# Redesigning a minibinder for a winged helix-turn-helix transcriptional regulator from Actinomycetes

Target sequence: MELERRISTITPKVLTQRLRQLERDGLVARTYHPEVPPRVEYEITDLGRSLVPLFVTLAEWSVNLDKVEQARRDYDTKHQTRGRRP

Starting binder: QKKRKKFTREEQREIRRAARGLIRFALYLYKRARDAGDKELTEFIQRLLIFFAMLANGGKIRVDDDHYDDDDDDDEEYFYLRIFELAEKNQ

Here is the predicted structure of the unmutated complex.
Amino acid sequence: MELERRISTITPKVLTQRLRQLERDGLVARTYHPEVPPRVEYEITDLGRSLVPLFVTLAEWSVNLDKVEQARRDYDTKHQTRGRRP
Amino acid sequence: QKKRKKFTREEQREIRRAARGLIRFALYLYKRARDAGDKELTEFIQRLLIFFAMLANGGKIRVDDDHYDDDDDDDEEYFYLRIFELAEKNQ
Repeated sequence: MELERRISTITPKVLTQRLRQLERDGLVARTYHPEVPPRVEYEITDLGRSLVPLFVTLAEWSVNLDKVEQARRDYDTKHQTRGRRP
Repeated sequence: QKKRKKFTREEQREIRRAARGLIRFALYLYKRARDAGDKELTEFIQRLLIFFAMLANGGKIRVDDDHYDDDDDDDEEYFYLRIFELAEKNQ
């Protein structure tokens, strides 16, 4: 089943700010295309691509997030940090 | 001279398949950073989310019309997760 929740919206302002930060780090490159209508395009650099193998490994690990969530619940029960429900 | 390396079709498929796990992991970290009030870490994780969305979209993203470069005072609260939607369109 697909993702049922597209949970949040990033505004164009925040998106642009983060893309400029990535450009400053050398991970993406910005190109202006003076077409009609004009377009700005960001593309991952070779430096950015070098992170892909690490990210693939991280994605494989991420199936363990269910285990992390369970461990947190177990800890909270054992240490009696249960929240009170109104 | 610029050489642009592109992902192969197989690499792109693998990356797109991995994107859900990457975004899920980044969201987990984002929630912890936000709850701790760590604004710098929160912003770093937003950059990761955008980077993952770009990876899922062939390594590129277009920003039409609504570019805000430098003037961003006063604004709204915003949420960061539609990037996953922007990058992936499959199912």

None of these binders has been made or assayed, so every structure and every effect on binding is a computed prediction.

## R32I and R82S

The binder's R32, in helix 1, lies against the target's R72, bringing like charges together. R82, in helix 3, rests on the target's T9. Replacing both is predicted to be tolerated, and the starting binder remains the best design so far. Neither new residue keeps a lasting contact. These arginines may contribute little, or relief from repulsion may offset the lost packing.

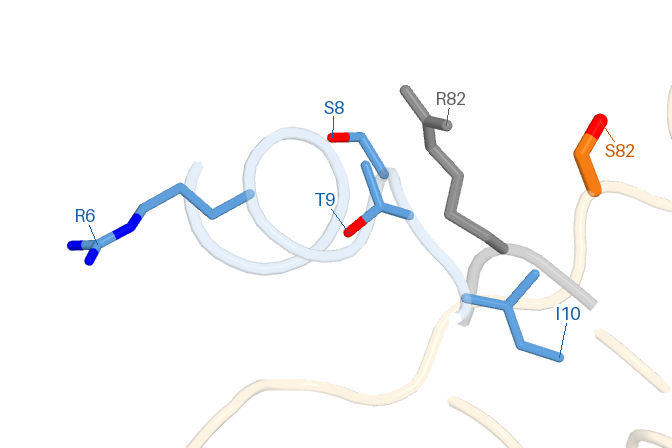
R82S near the target's R6, S8, T9 and I10, with the old side chain gray, the new one orange and target residues blue. These views use one predicted model apiece and draw its polar contacts as dashes; the description keeps to bonds found in a majority of the models.

## I61Q and V63P

The backbone of the binder's strand hydrogen-bonds to the target's Y42 through I61 and to V40 through V63. Both side chains touch Y42, and I61 also reaches the target's L15 and L19.

Predicted affinity falls sharply. The binder shifts, and Q61 keeps its backbone bond but packs only against L19. P63 touches L19 and Y42 but loses the bond to V40. Proline has no amide hydrogen to donate, and glutamine brings a polar group to a greasy patch, so either could be responsible.

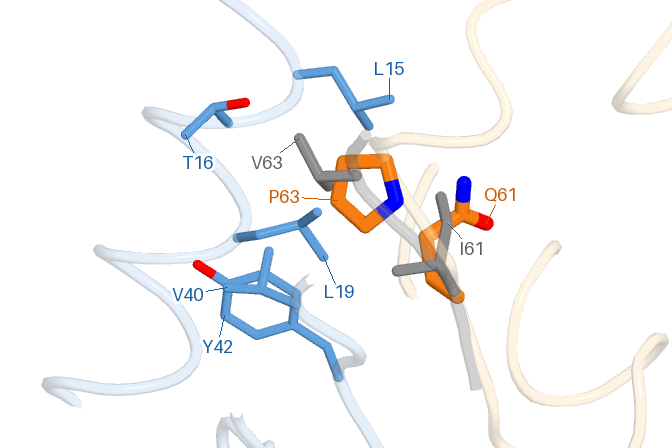
I61Q and V63P with the target's L15, T16, L19, V40 and Y42.

## H67N and D74I

Neither H67, in a binder loop, nor D74, in helix 3, stays in contact with the target. Predicted affinity is essentially unchanged. The replacements make no lasting contact either: a hydrophobic side chain probably gains nothing without a surface to bury against.

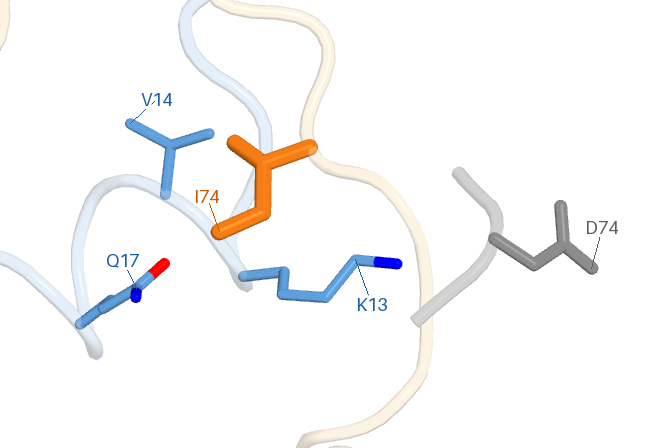
D74I near the target's K13, V14 and Q17, with the old binder superimposed on the new pose.

## G59L and D72S

G59, in the loop before the binder's strand, forms a backbone hydrogen bond with the target's I44. D72, in a later loop, grazes the target's K13. The pair is predicted to impair binding.

L59 keeps the bond and adds packing against I44, while S72 loses contact. The binder also shifts, and its F25 and I61 leave the target's W61 and L15, respectively. Glycine may allow a turn that leucine strains, although D72S could contribute.

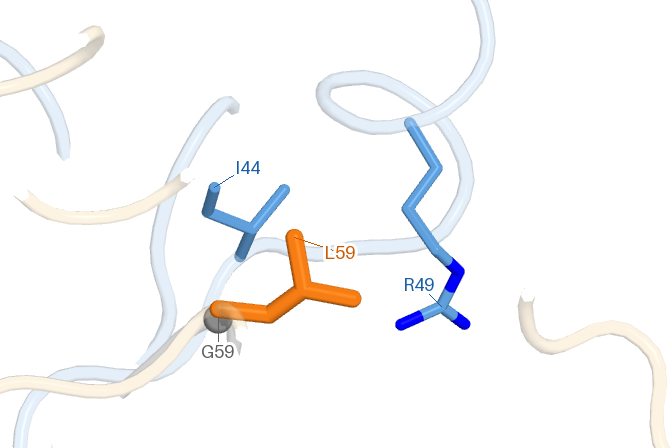
G59L beside the target's I44 and R49.

## E43L and D66S

The binder's E43, in helix 2, lies along the target's R18, and its loop residue D66 brushes the target's T16. This design is predicted to be damaging. L43 hardly reaches R18, and S66 has no stable partner. An acid plausibly suits the neighboring arginine better than leucine does, but both changes remove negative charge, and their effects cannot be separated.

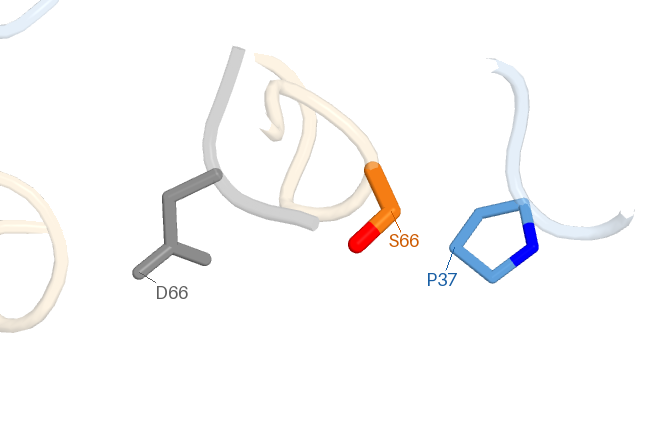
D66S near the target's P37, with the old binder superimposed on the new pose.

## F7I and F84M

F7, in the binder's opening loop, leans on the target's R49, while F84 in helix 3 has no regular partner. The changes are predicted to be tolerated. I7 only skims R49, M84 stays uninvolved, and the salt bridge from the binder's E11 to R49 disappears. The aromatic ring and that bridge both seem dispensable.

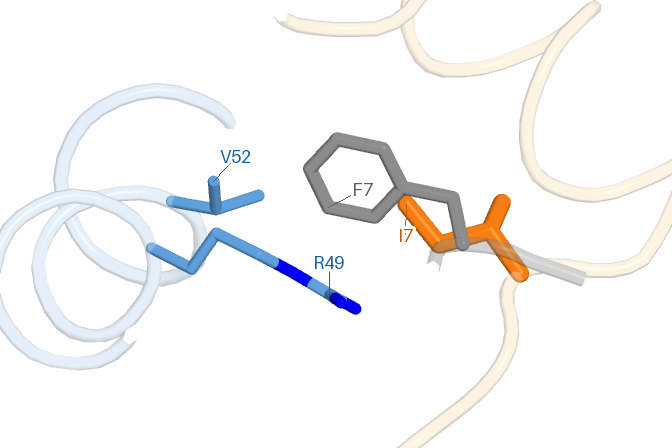
F7I beside the target's R49 and V52.

## Y68D and Y78I

The binder's Y68, in a loop, touches the target's K13, and Y78, in helix 3, touches the target's T11. Exchanging these tyrosines leaves predicted affinity about level. Both contacts vanish, and D68 forms no salt bridge with K13 despite its opposite charge. These are probably peripheral contacts worth little.

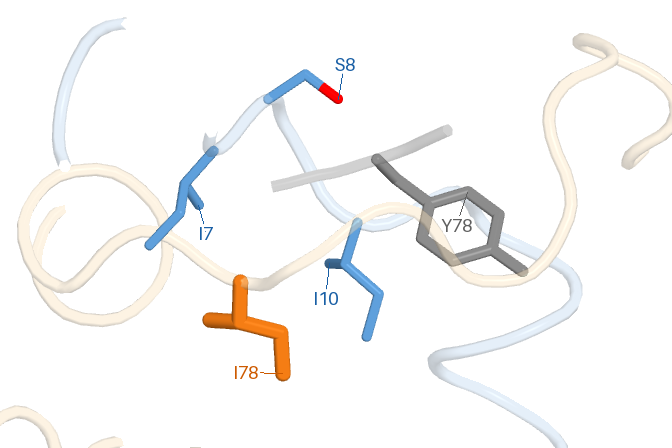
Y78I near the target's I7, S8 and I10, with the old binder superimposed on the new pose.

## M54G and V63A

The binder's M54, in helix 2, nestles against the target's V28, Y42, E43 and I44. V63, in the strand, bonds to the target's V40 backbone and touches Y42. Predicted affinity falls.

A63 preserves both interactions, but G54 loses all of methionine's contacts, and the binder's I61 loses its packing against L15 and Y42. M54G is the likelier cause, since glycine leaves a hydrophobic space empty and tends to destabilize helices, though it is not tried alone.

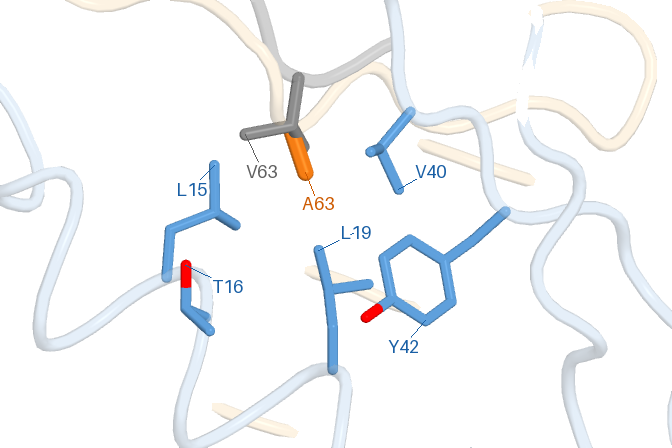
V63A with the target's L15, T16, L19, V40 and Y42.

## Y80S and R82L

In the binder's helix 3, Y80 brushes the target's S8, T9 and I10, and R82 rests on T9. The design is predicted to bind about as well as the best design so far. S80 makes only glancing contacts and L82 none that persist, suggesting that this helix supplies little of the grip.

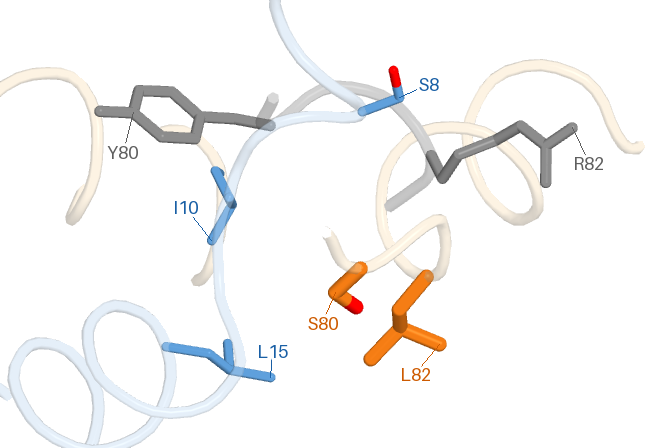
Y80S and R82L near the target's S8, I10 and L15, with the old binder superimposed on the new pose.

## F51W and D74E

F51, in the binder's helix 2, sits among the target's I44, G48, L51 and F55. D74 has no regular partner. Together, the changes are predicted to impair binding.

W51 keeps those neighbors and adds the target's L22 and L27, while the binder's F25 loses the target's W61. E74 remains out of contact. Since position 74 accepted isoleucine earlier, tryptophan is the main suspect. Its larger ring may crowd the pocket, so that more contact means a poorer fit.

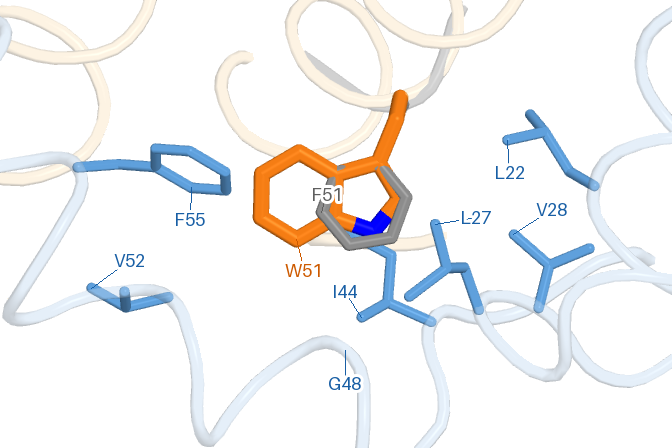
F51W among the target's L22, L27, V28, I44, G48, V52 and F55.

## F7V and Q91H

The binder's F7 lies against the target's R49, and Q91, its last residue, makes no lasting contact. Predicted affinity holds roughly steady. Neither replacement engages the target, and the binder shifts, losing salt bridges from R4 and E11 while its Y28 gains a hydrogen bond to the target's R72. This edge of the interface appears adaptable.

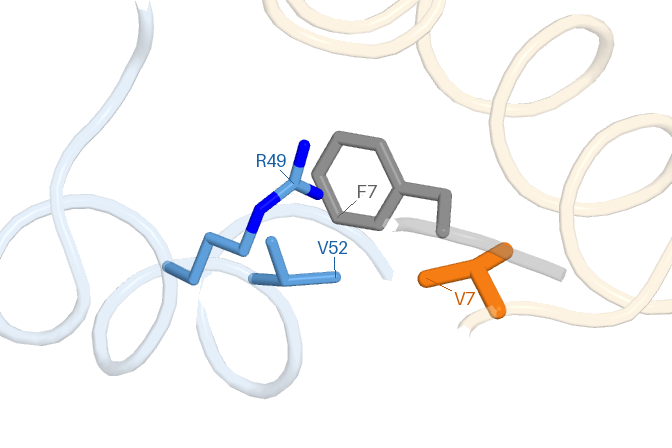
F7V near the target's R49 and V52.

## D64N and D75E

D64, just past the binder's strand, grazes the target's R39, while D75 in helix 3 has no partner. Both changes together are predicted to be tolerated. Neither new residue holds a contact, so the fleeting approach of D64 to the arginine probably matters little.

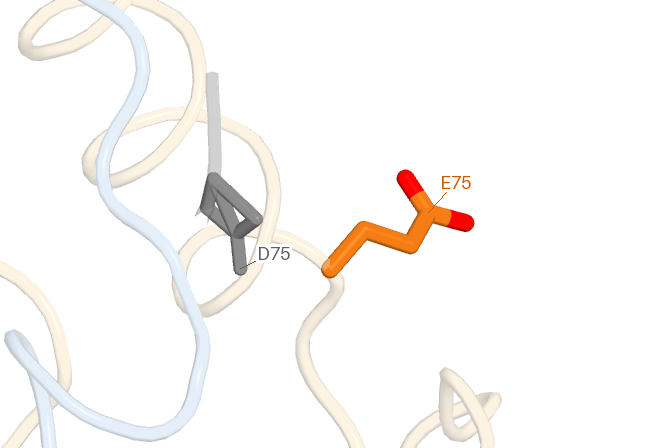
D75E, with the old binder superimposed on the new pose and no target residue close enough to draw.

## R24L and R82F

R24, in the binder's helix 1, touches the target's L65 and forms a salt bridge with its D66. R82 rests on the target's T9. There is no clear change in predicted affinity. L24 loses both interactions, while F82 finds the target's L15. The new packing may compensate for the loss, or neither may count for much.

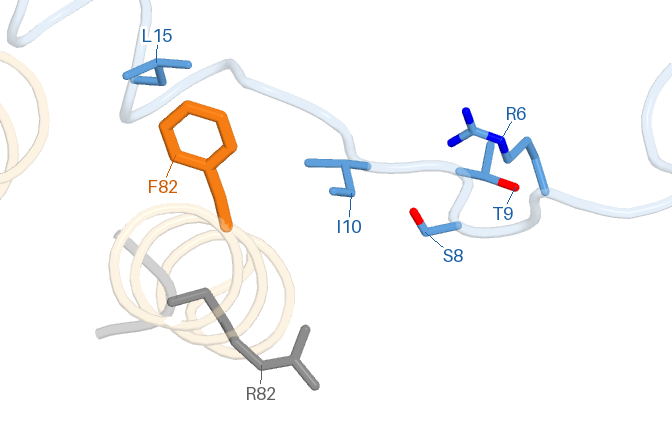
R82F with the target's R6, S8, T9, I10 and L15.

## H67L and R82T

The binder's H67 has no regular partner, and R82 again starts against the target's T9. This pair is predicted to be neutral. L67 skims the target's T16, and T82 its S8. Position 82 has now accepted small, polar, aliphatic and aromatic residues, which suggests it has little preference.

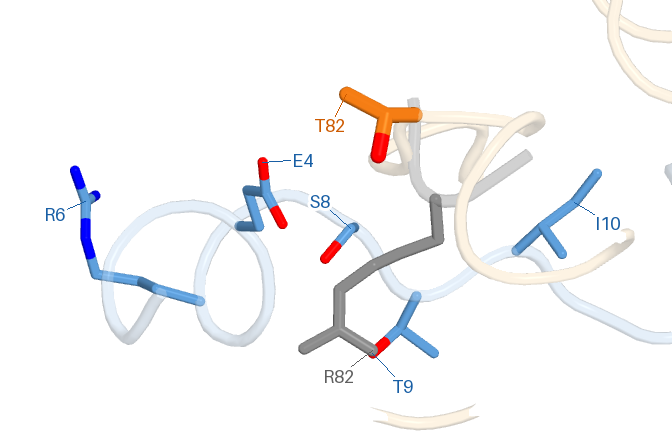
R82T near the target's E4, R6, S8, T9 and I10.

## I61L and D71L

The binder's I61 bonds to the target's Y42 backbone and packs against L15, L19 and Y42. D71, in a loop, brushes the target's K13. The design is predicted to be tolerated.

L61 retains the backbone bond and the L19 contact, and L71 only grazes the target's T11 and K13. Glutamine at 61 kept the same interactions, so the lost L15 and Y42 packing probably does not explain that design's steep predicted decline. Glutamine's polarity or the accompanying proline is more likely.

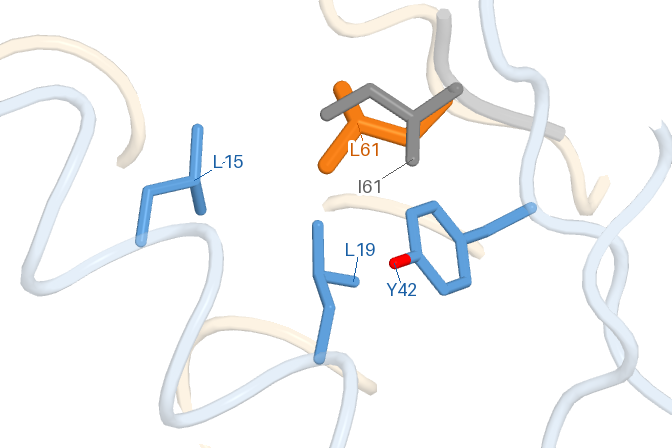
I61L with the target's L15, L19 and Y42.

## D72E and Y78M

The binder's D72 lightly touches the target's K13, and Y78 lies against its T11. Predicted affinity stays about the same. E72 loses contact, and M78 only brushes the target's T9 and T11. As with the earlier isoleucine, the ring at 78 seems unnecessary.

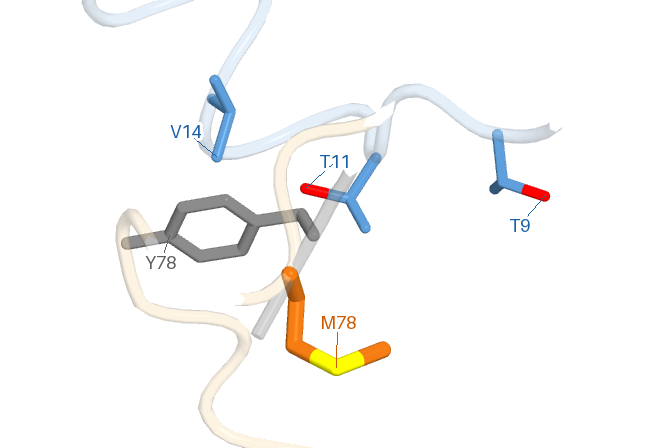
Y78M near the target's T9, T11 and V14.

## I15M and G21P

In the binder's helix 1, I15 touches the target's V52, and the backbone of G21 hydrogen-bonds to the target's S62. This pair is predicted to improve binding. It becomes the best design so far, and both changes are carried forward.

M15 still touches V52, and P21 trades the hydrogen bond for packing against the target's A59. The binder's F25 exchanges the target's W61 for S62, and R24 loses its salt bridge. Proline often disrupts helices, but here its ring may fill space that glycine leaves empty. Flexible methionine may also fit better, and neither change is tried alone.

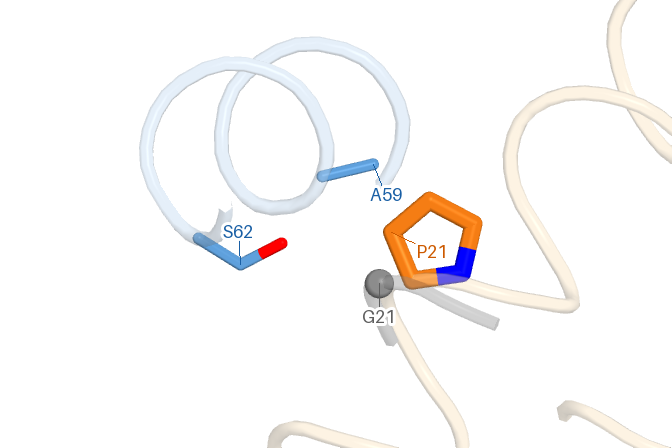
G21P beside the target's A59 and S62.

## L22V and E43D

The binder's L22, in helix 1, contacts the target's F55, L58 and A59. In the current best design, the binder's E43 both lies along the target's R18 and forms a salt bridge with it. Shortening both side chains is predicted to be damaging, so neither change is kept.

V22 no longer reaches F55, and D43 keeps the salt bridge without the packing. Reach may matter at either site, and both replacements also favor helices less than the originals do.

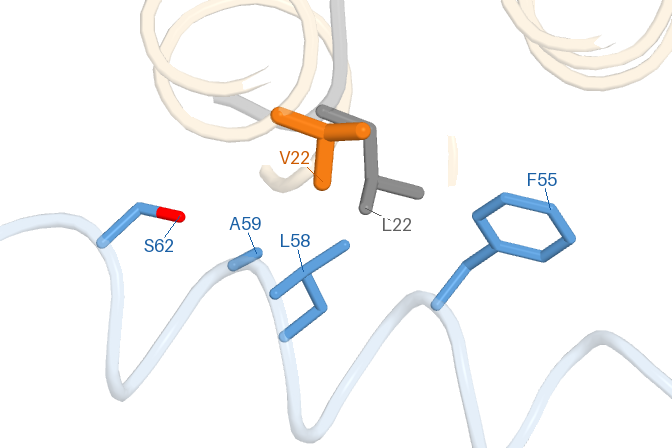
L22V with the target's F55, L58, A59 and S62.

## L55M and E77Q

L55, in the binder's helix 2, now rests against the target's I44, while E77 in helix 3 has no lasting contact. The changes are predicted to be advantageous, and both are kept.

M55 contacts the target's F55 instead of I44, and Q77 remains uninvolved. Methionine's flexible, sulfur-containing side chain often fits well against aromatic rings, which makes it the likelier contributor. An indirect effect from removing the charge at 77 remains possible.

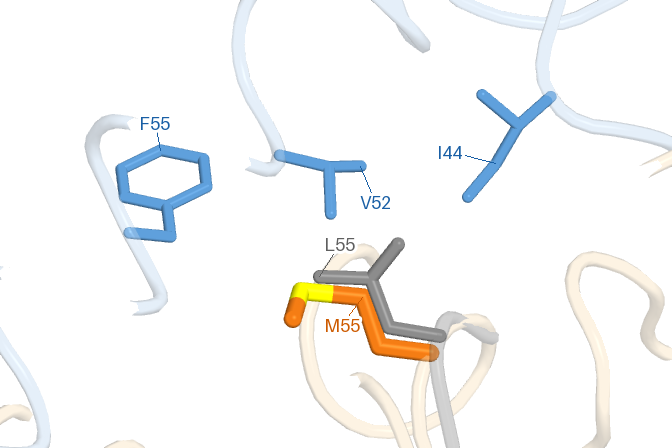
L55M with the target's I44, V52 and F55.

## What this target wants from a binder

The best design overall carries I15M, G21P, L55M and E77Q. Its interface is modelled with confidence, and its predicted binding is much better than that of the starting binder.

Final sequence: QKKRKKFTREEQREMRRAARPLIRFALYLYKRARDAGDKELTEFIQRLLIFFAMMANGGKIRVDDDHYDDDDDDDEQYFYLRIFELAEKNQ

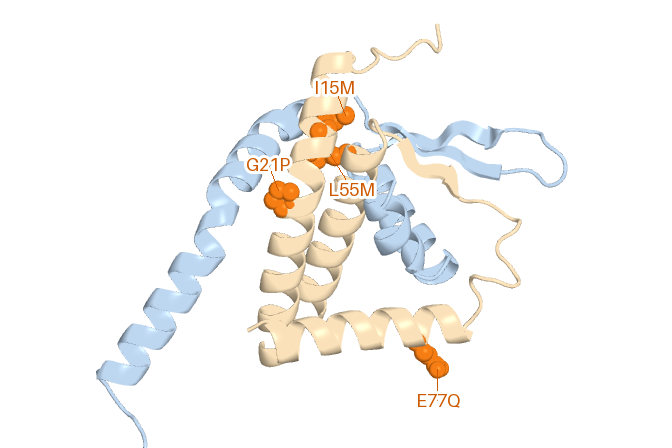
The final complex, with the target pale blue, the binder pale orange and side chains that differ from the start as orange spheres.

The predictions favor a closely fitted hydrophobic core. The binder's L22, L48, F51, F52 and M55 surround the target's F55, while M54 covers the target's V28, Y42 and I44. Leucine at 22, phenylalanine at 51 and methionine at 54 look worth keeping, as do the introduced M15, P21 and M55. The binder's F25, I50 and R47 also make extensive contacts but were never varied. Because all changes came in pairs, preferences at single positions remain inferences.

The predictions also favor intact backbone pairing between the binder's 59, 61 and 63 and the target's I44, Y42 and V40. This suggests glycine at 59, isoleucine or leucine at 61, and valine at 63. Beside the target's R18, glutamate at binder position 43 appears to supply both charge and reach.

The changes to avoid, on these predictions, are proline or polar replacements at the strand's packing positions, extra bulk at 51 or 59, and shorter side chains at 22, 43 or 54. Position 7, the sampled sites in helix 3 and much of the loop before it accept varied residues, with little sign that added hydrophobicity there improves predicted binding.